Student: What is the target?

Tutor: A deazaflavin-dependent oxidoreductase of the nitroreductase family, from Actinomycetes. The site is a largely hydrophobic surface of helices, loops and strands, with arginines at its edges.

Student: The target sequence is: MPMPRAFRSLSRVLNPVVRPLAGRLPPLALVHHTGRRTGRAYSTPVMAFPTGAGWVIALAYGSDVQWLRNAEHAGGADLTRAGRRHRAAALRRVPAAEAAGLLPAWARAVMRLADVRDYLVLTPA

The starting design, a 64-residue minibinder with two helices, is: MSERERERYSIRDLRGFVIYLRLIAKALAESEDGESEEVQKMIRAALRLARIFNRALIRLIRSQ

Predicted starting complex, target first:
């Protein structure tokens, strides 16, 4: 699936829908991170799925690389999911094959349809 | 997390995803570009996926 002008337009329409929901409507979540250069607090919507030990996050957009760099620099991040804020003290990039075993079957299907290849495992403090 | 707790979270998350797809389709239909063929295709795809995953949701609930 190409990522051209259509996806920029889609993002502009979707962001007002996604932001109010992200902390309240699973599988949406908010990652809380601090800018490496600015010191400012940011929150970024993601899809996060619970695992036995924490959460797996699908990295659908290249622009999400910024929040991940901030979280890696800080040695962790917070995650708000289903109205509850959690401290995630460890972050590990995982290949899609490992992530597939962590996702429910329906979520695995969604991620394949969207061609999501990059995943992150978060483990609580 | 127990397998039963994980299954409940999976049901809740699938329900949330179906709701999300429906809200996206509504937002696209109401957008400035909502009449365009490209956006109309996105709306139809979102609603088709919502139907598929809602059926999966119902089956998952019934299998409890």
């Amino acid at each position: 699936m190409p990522m051209p002008r259509a996806f920029r337009s889609l993002s502009r329409v979707l962001n007002p829908v996604v932001r109010p929901l992200a902390g309240r409507l699973p599988p949406l979540a908010l990652v809380h991170h601090t800018g490496r250069r600015t010191g400012r607090a940011y929150s970024t919507p993601v899809m996060a799925f619970p695992t036995g030990a924490g959460w797996v996050i699908a990295l659908a957009y290249g622009s999400d690389v910024q929040w991940l760099r901030n979280a890696e620099h800080a040695g962790g991040a917070d995650l708000t999911r289903a109205g509850r804020r959690h401290r995630a003290a460890a972050l590990r990039r995982v290949p899609a094959a490992e992530a597939a075993g962590l996702l429910p079957a329906w979520a695995r299907a969604v991620m394949r349809l969207a061609d999501v290849r990059d995943y992150l495992v978060l483990t609580p403090a | 997390m127990s397998e039963r707790e994980r299954e409940r979270y999976s049901i809740r998350d699938l329900r949330g995803f179906v709701i999300y797809l429906r809200l996206i389709a509504k937002a696209l239909a109401e957008s400035e570009d909502g009449e365009s063929e490209e956006v109309q295709k996105m709306i139809r795809a979102a609603l088709r996926l919502a139907r598929i995953f809602n059926r999966a949701l119902i089956r998952l609930i019934r299998s409890q």

Tutor: All structures and binding effects here are inferred by computation, not observed.

Student: How does R12Q/G16L/I19L affect affinity?

Tutor: Predicted affinity falls sharply, and no reliable pose emerges. In the starting baseline, the binder's Arg12 and Ile19 rest on the target's Pro26 and Leu25, while binder Gly16 skims that same loop. Leucine may crowd the space glycine leaves, but the mutations' effects can't be separated.

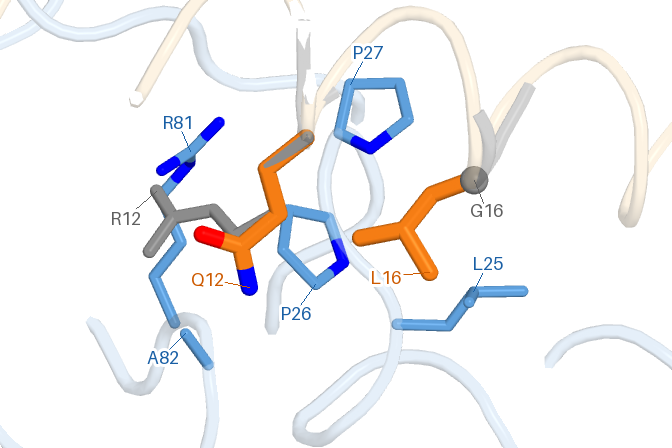
G16L and R12Q overlaid on the baseline pose near target Leu25, Pro26, Pro27 and Arg81, with old side chains gray, new ones orange and target residues blue. Here and below, any dashes link polar atoms that lie close in one sampled model; the discussion ignores those that don't recur across predictions.

Student: Is L14E worth synthesizing for tighter binding?

Tutor: No, it is expected to bind far worse, with no dependable pose. The binder's Leu14 lies against the target's Trp106, and a charged carboxylate probably makes a poor partner for that large, greasy ring.

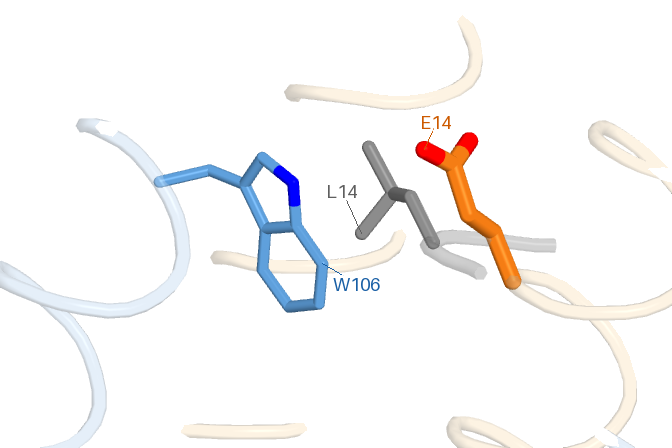
L14E beside target Trp106.

Student: Where does E7K belong: stronger binder, weaker binder or no change?

Tutor: Stronger, by prediction, so it becomes the baseline. Neither glutamate nor lysine at this first-helix position touches the target consistently, so contacts don't explain the gain.

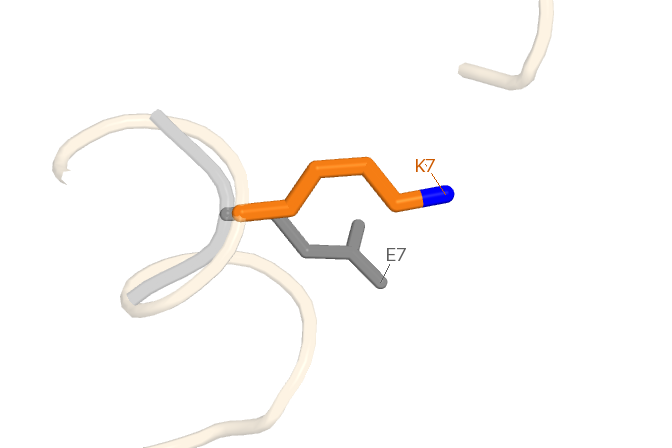
E7K, with no target residue near enough to draw.

Student: Is Y20P/F53A stronger or weaker than that baseline?

Tutor: Much weaker in the prediction, with no trustworthy pose. The binder's Tyr20 sits against target Val18, Leu28 and Met47, and its Phe53, on the second helix, against target Trp106 and Val110. Both rings go, and proline tends to break helices, which makes it a plausible culprit.

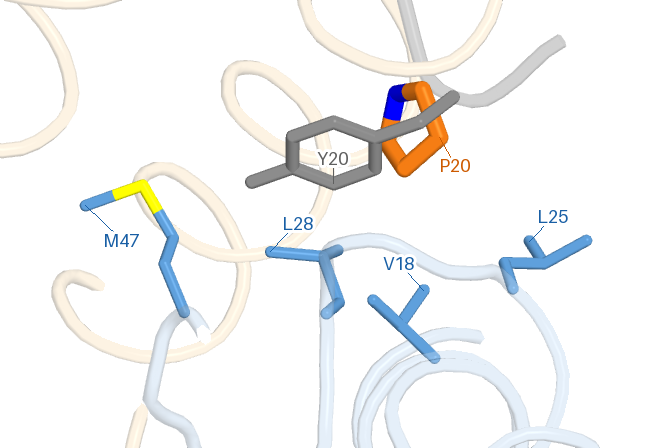
Y20P among target Val18, Leu25, Leu28 and Met47.

Student: Does L14G impair binding?

Tutor: Yes, predicted binding is badly impaired, and the pose is uncertain. Glycine leaves no side chain to cover the target's Trp106 and may loosen the helix. Together with L14E, this suggests binder position 14 needs hydrophobic bulk.

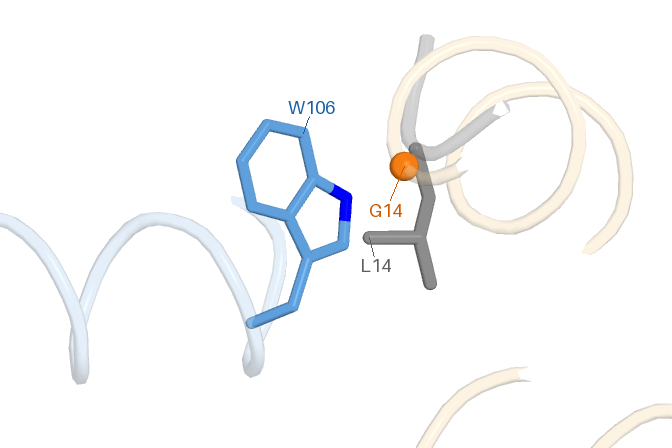
L14G next to target Trp106.

Student: What is the effect of M1L/Y20F/A27H on affinity?

Tutor: Computed affinity drops steeply, and the binder adopts a different pose. Its Leu1 loses methionine's contact with target Pro50, Thr51 and Gly52. Binder Phe20 leaves the tyrosine's patch for target Phe7 and Val110. Where alanine grazed target Val13 and Val17, His27 now meets target Met3 and hydrogen-bonds to the backbone of target Met1. These new contacts apparently don't compensate.

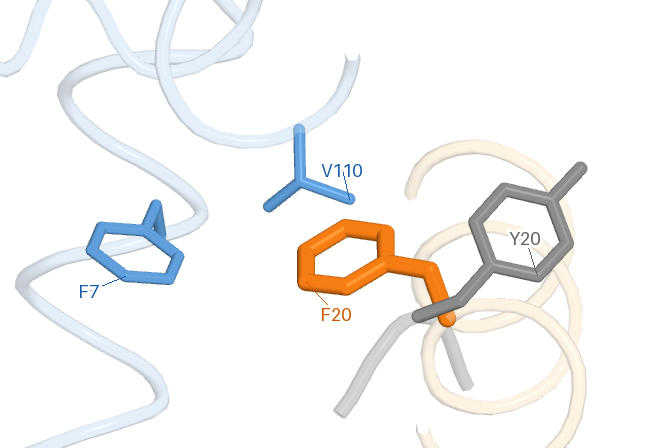
Y20F near target Phe7 and Val110, with the old binder overlaid on the new pose.

Student: Would L14K/L23Y/L28I be worth making?

Tutor: No, it is predicted to bind far worse and finds no convincing pose. In the baseline, the binder's Leu23 leans on target Leu21, and its Leu28 brushes target Val13. Lysine replacing the leucine beside target Trp106 fits the earlier losses there, though the other mutations may contribute.

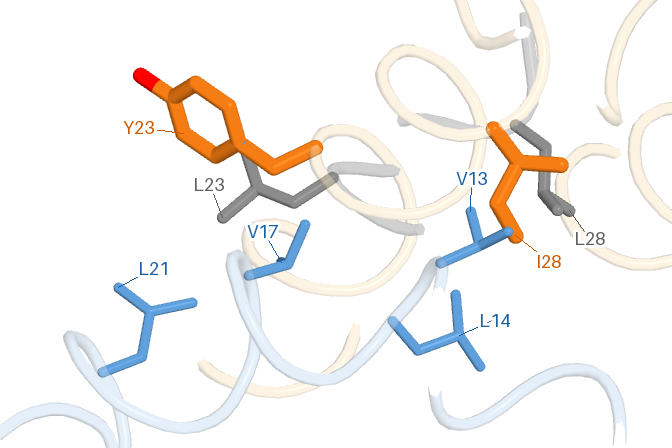
L23Y and L28I overlaid on the baseline pose near target Val13, Leu14, Val17 and Leu21.

Student: How would you classify S10I/D13Y/G16M?

Tutor: As a much weaker predicted binder, without a reliable pose. The binder's Ser10 hydrogen-bonds to target Trp106, while its Asp13 touches target Pro27 and Trp106 and forms a salt bridge with target Arg81. Isoleucine can't make that side-chain hydrogen bond, tyrosine lacks the charge, and methionine may crowd the target loop.

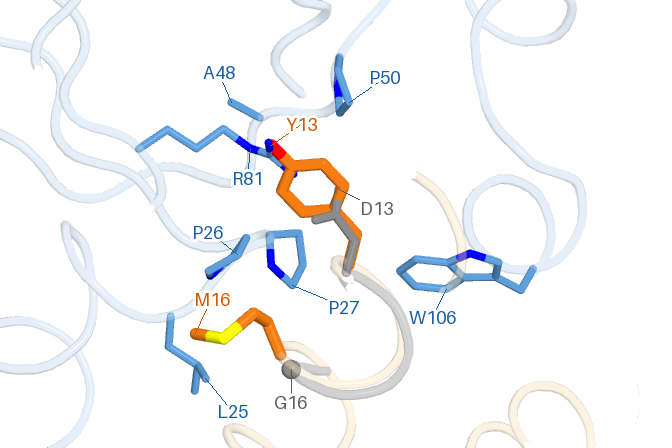
D13Y and G16M overlaid on the baseline pose near target Pro26, Pro27, Arg81 and Trp106.

Student: Is M1I/L14M/F17L stronger or weaker than the baseline?

Tutor: Weaker, the prediction says. The binder's Met14 still covers target Trp106, and its Ser10 gains packing there, but its Ile1 only grazes target Thr51 and Gly52. Binder Leu17 keeps target Pro27 and Trp106 while losing phenylalanine's reach to Met47 and Val110. Binder Tyr20 also loses Met47. Thinner hydrophobic packing may explain the decline.

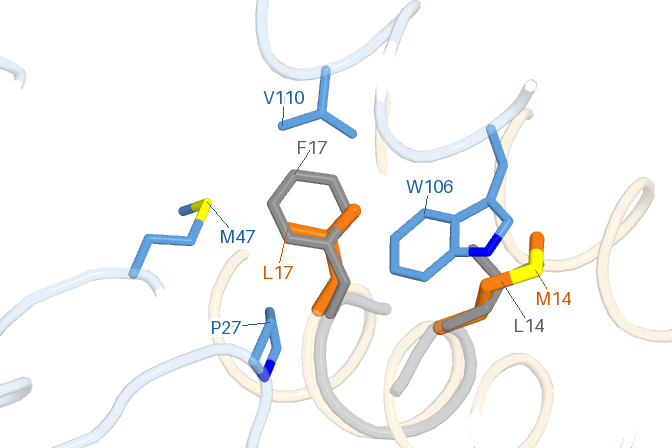
F17L and L14M among target Pro27, Met47, Trp106 and Val110.

Student: Is binding impaired by Y9A/I19L/L23M?

Tutor: Yes, severely in the model, which settles on no clear pose. Alanine removes the binder's Tyr9 ring from target Pro50, and the other mutations reshape side chains touching target Leu25 and Leu21. Aromatic rings pack well on proline, so that loss may matter, but it isn't isolated.

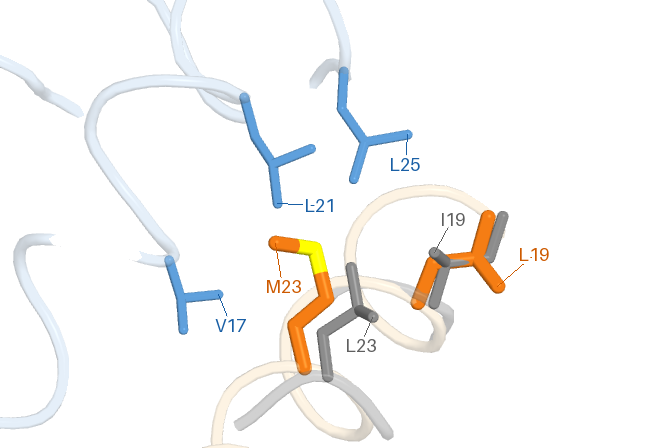
L23M and I19L overlaid on the baseline pose near target Val17, Leu21 and Leu25.

Student: Evaluate the effect of D13A/F53Y on affinity.

Tutor: Predicted affinity decreases greatly, leaving the pose unresolved. Alanine at binder position 13 can't pair with target Arg81, and tyrosine adds a polar hydroxyl to the ring facing target Trp106 and Val110. Either could be costly.

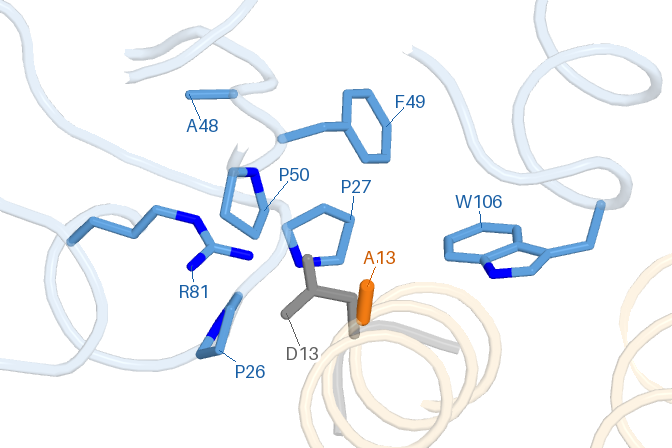
D13A overlaid on the baseline pose near target Pro27, Arg81 and Trp106.

Student: Is R12K/F17L/Y20M worth synthesizing?

Tutor: No, expect far worse binding, with no credible pose predicted. Lysine keeps a positive charge near the target's Arg81, while the binder gives up both aromatic rings that meet target Met47. F17L again appears in a losing variant, though never alone.

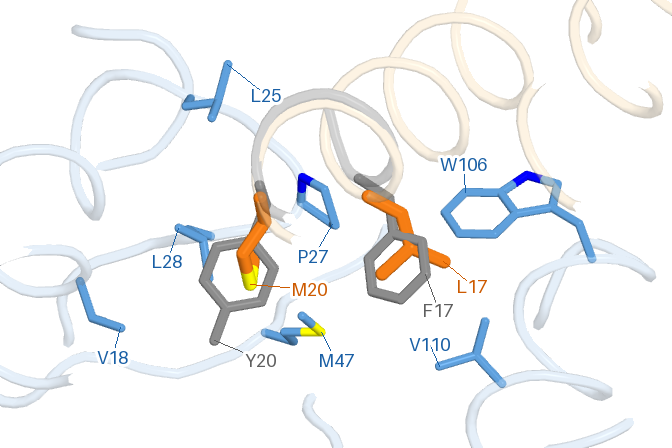
Y20M and F17L overlaid on the baseline pose near target Leu28, Met47, Trp106 and Val110.

Student: Which bin does D13P/L23Y go in?

Tutor: Weaker binder, by a wide predicted margin, and the pose is undetermined. Proline removes the salt bridge to target Arg81 and probably distorts the binder's first helix. Tyrosine also puts a larger side chain by target Leu21.

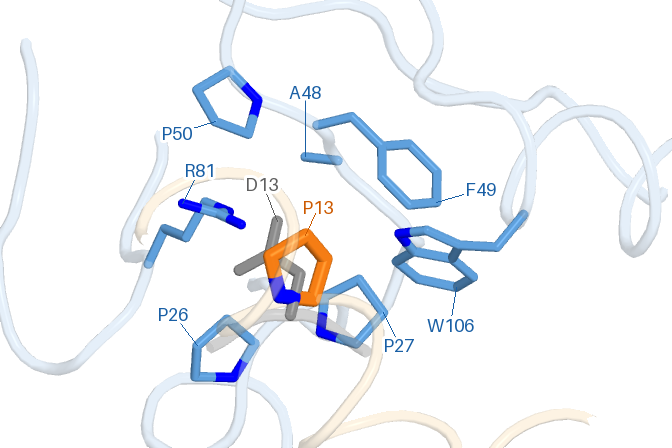
D13P overlaid on the baseline pose near target Pro27, Arg81 and Trp106.

Student: Does S10A/Y20L/F53T bind more strongly or more weakly than the baseline?

Tutor: More strongly, as modelled, and all three mutations join E7K in the baseline. Yet the binder's Ala10 loses the hydrogen bond to target Trp106, its Leu20 keeps only target Leu28, its Thr53 has no steady contact, and its Met1 lets go of target Thr51. Meanwhile, binder Ala27 settles against target Val13, and binder Asp33 hydrogen-bonds to target Ser9. Perhaps this set of smaller side chains lets the binder seat better, though no single mutation can take the credit.

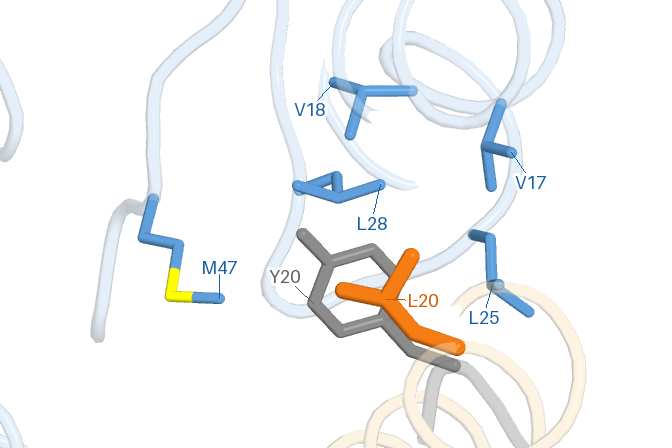
Y20L among target Val17, Val18, Leu25, Leu28 and Met47.

Student: Does R12F impair binding?

Tutor: Yes, predicted binding suffers heavily. The binder's Arg12 lies along target Pro26, which phenylalanine hardly reaches. Binder Ser31 gains contact with target Val13, but binder Ala27 loses it, and binder Met42 leaves target Ala6. Arginine's long, flexible side chain seems to fit this edge better than a rigid ring.

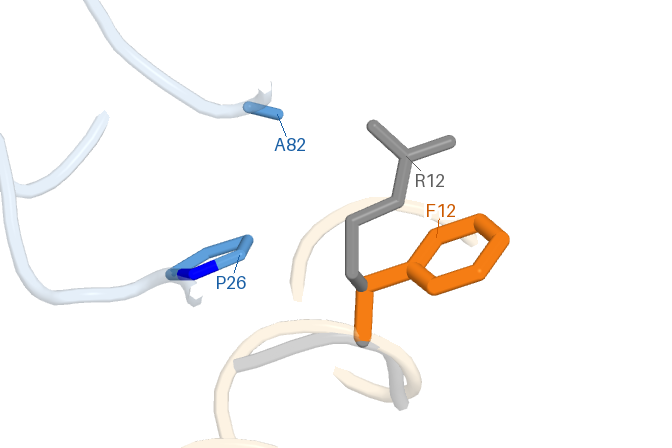
R12F near target Pro26 and Ala82.

Student: What does I52V/A56H do to affinity?

Tutor: Predicted affinity increases, and both mutations are kept. Binder position 52 has no steady target contact before or after, but His56 reaches target Trp106, which alanine did not. The binder's Arg12 also gains target Ala82, and its Glu38 gains target Met3. Ring against ring is a plausible benefit, although the valine may help indirectly.

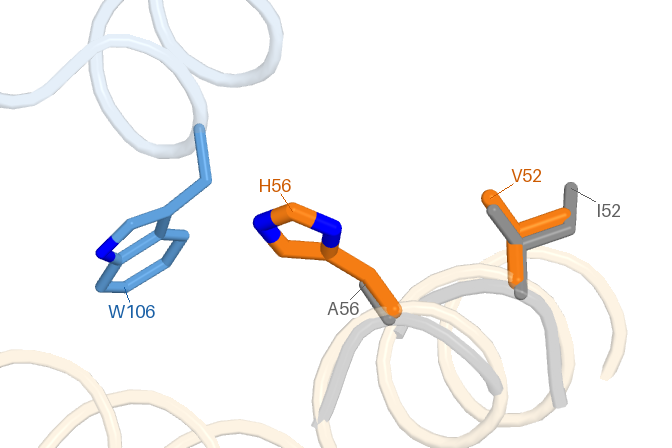
A56H and I52V with target Trp106.

Student: Which design is best overall?

Tutor: That one, carrying E7K/S10A/Y20L/I52V/F53T/A56H. It is predicted to bind far better than the start, with a confidently modelled interface. Its sequence is: MSERERKRYAIRDLRGFVILLRLIAKALAESEDGESEEVQKMIRAALRLARVTNRHLIRLIRSQ

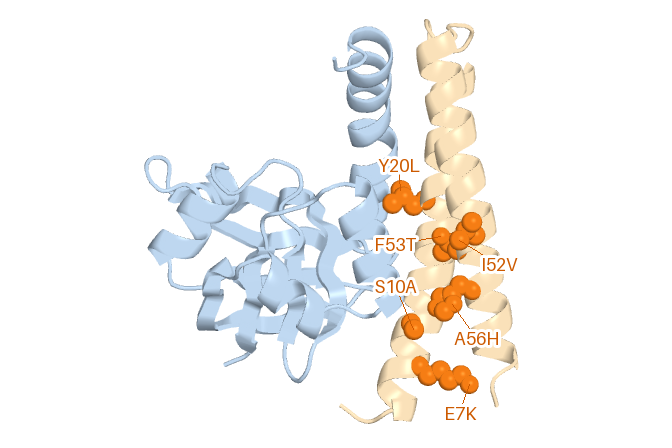
The final complex, with the target pale blue, the binder pale orange and side chains that differ from the start as orange spheres.

Student: So what does this target want from a binder?

Tutor: The predictions favor surrounding the target's Trp106, here with the binder's Leu14, Phe17, Asp13 and His56. The clearest evidence supports a hydrophobic side chain at binder position 14 and arginine over phenylalanine at 12. Combined mutations suggest keeping an aromatic at 17 to reach target Met47 and Val110, an acid at 13 for target Arg81, and tyrosine at 9 against target Pro50.

Aliphatic side chains at binder positions 19, 20 and 24 meet target Leu25, Leu28 and Leu14, respectively, and positions 20 and 53 need not be aromatic. The binder's Asp33 and Glu38 form salt bridges with the target's Arg12 and Arg5, though no variant tests them.

The predictions disfavor charge or glycine at binder position 14 and, less certainly, bulk at 16 and proline within the first helix.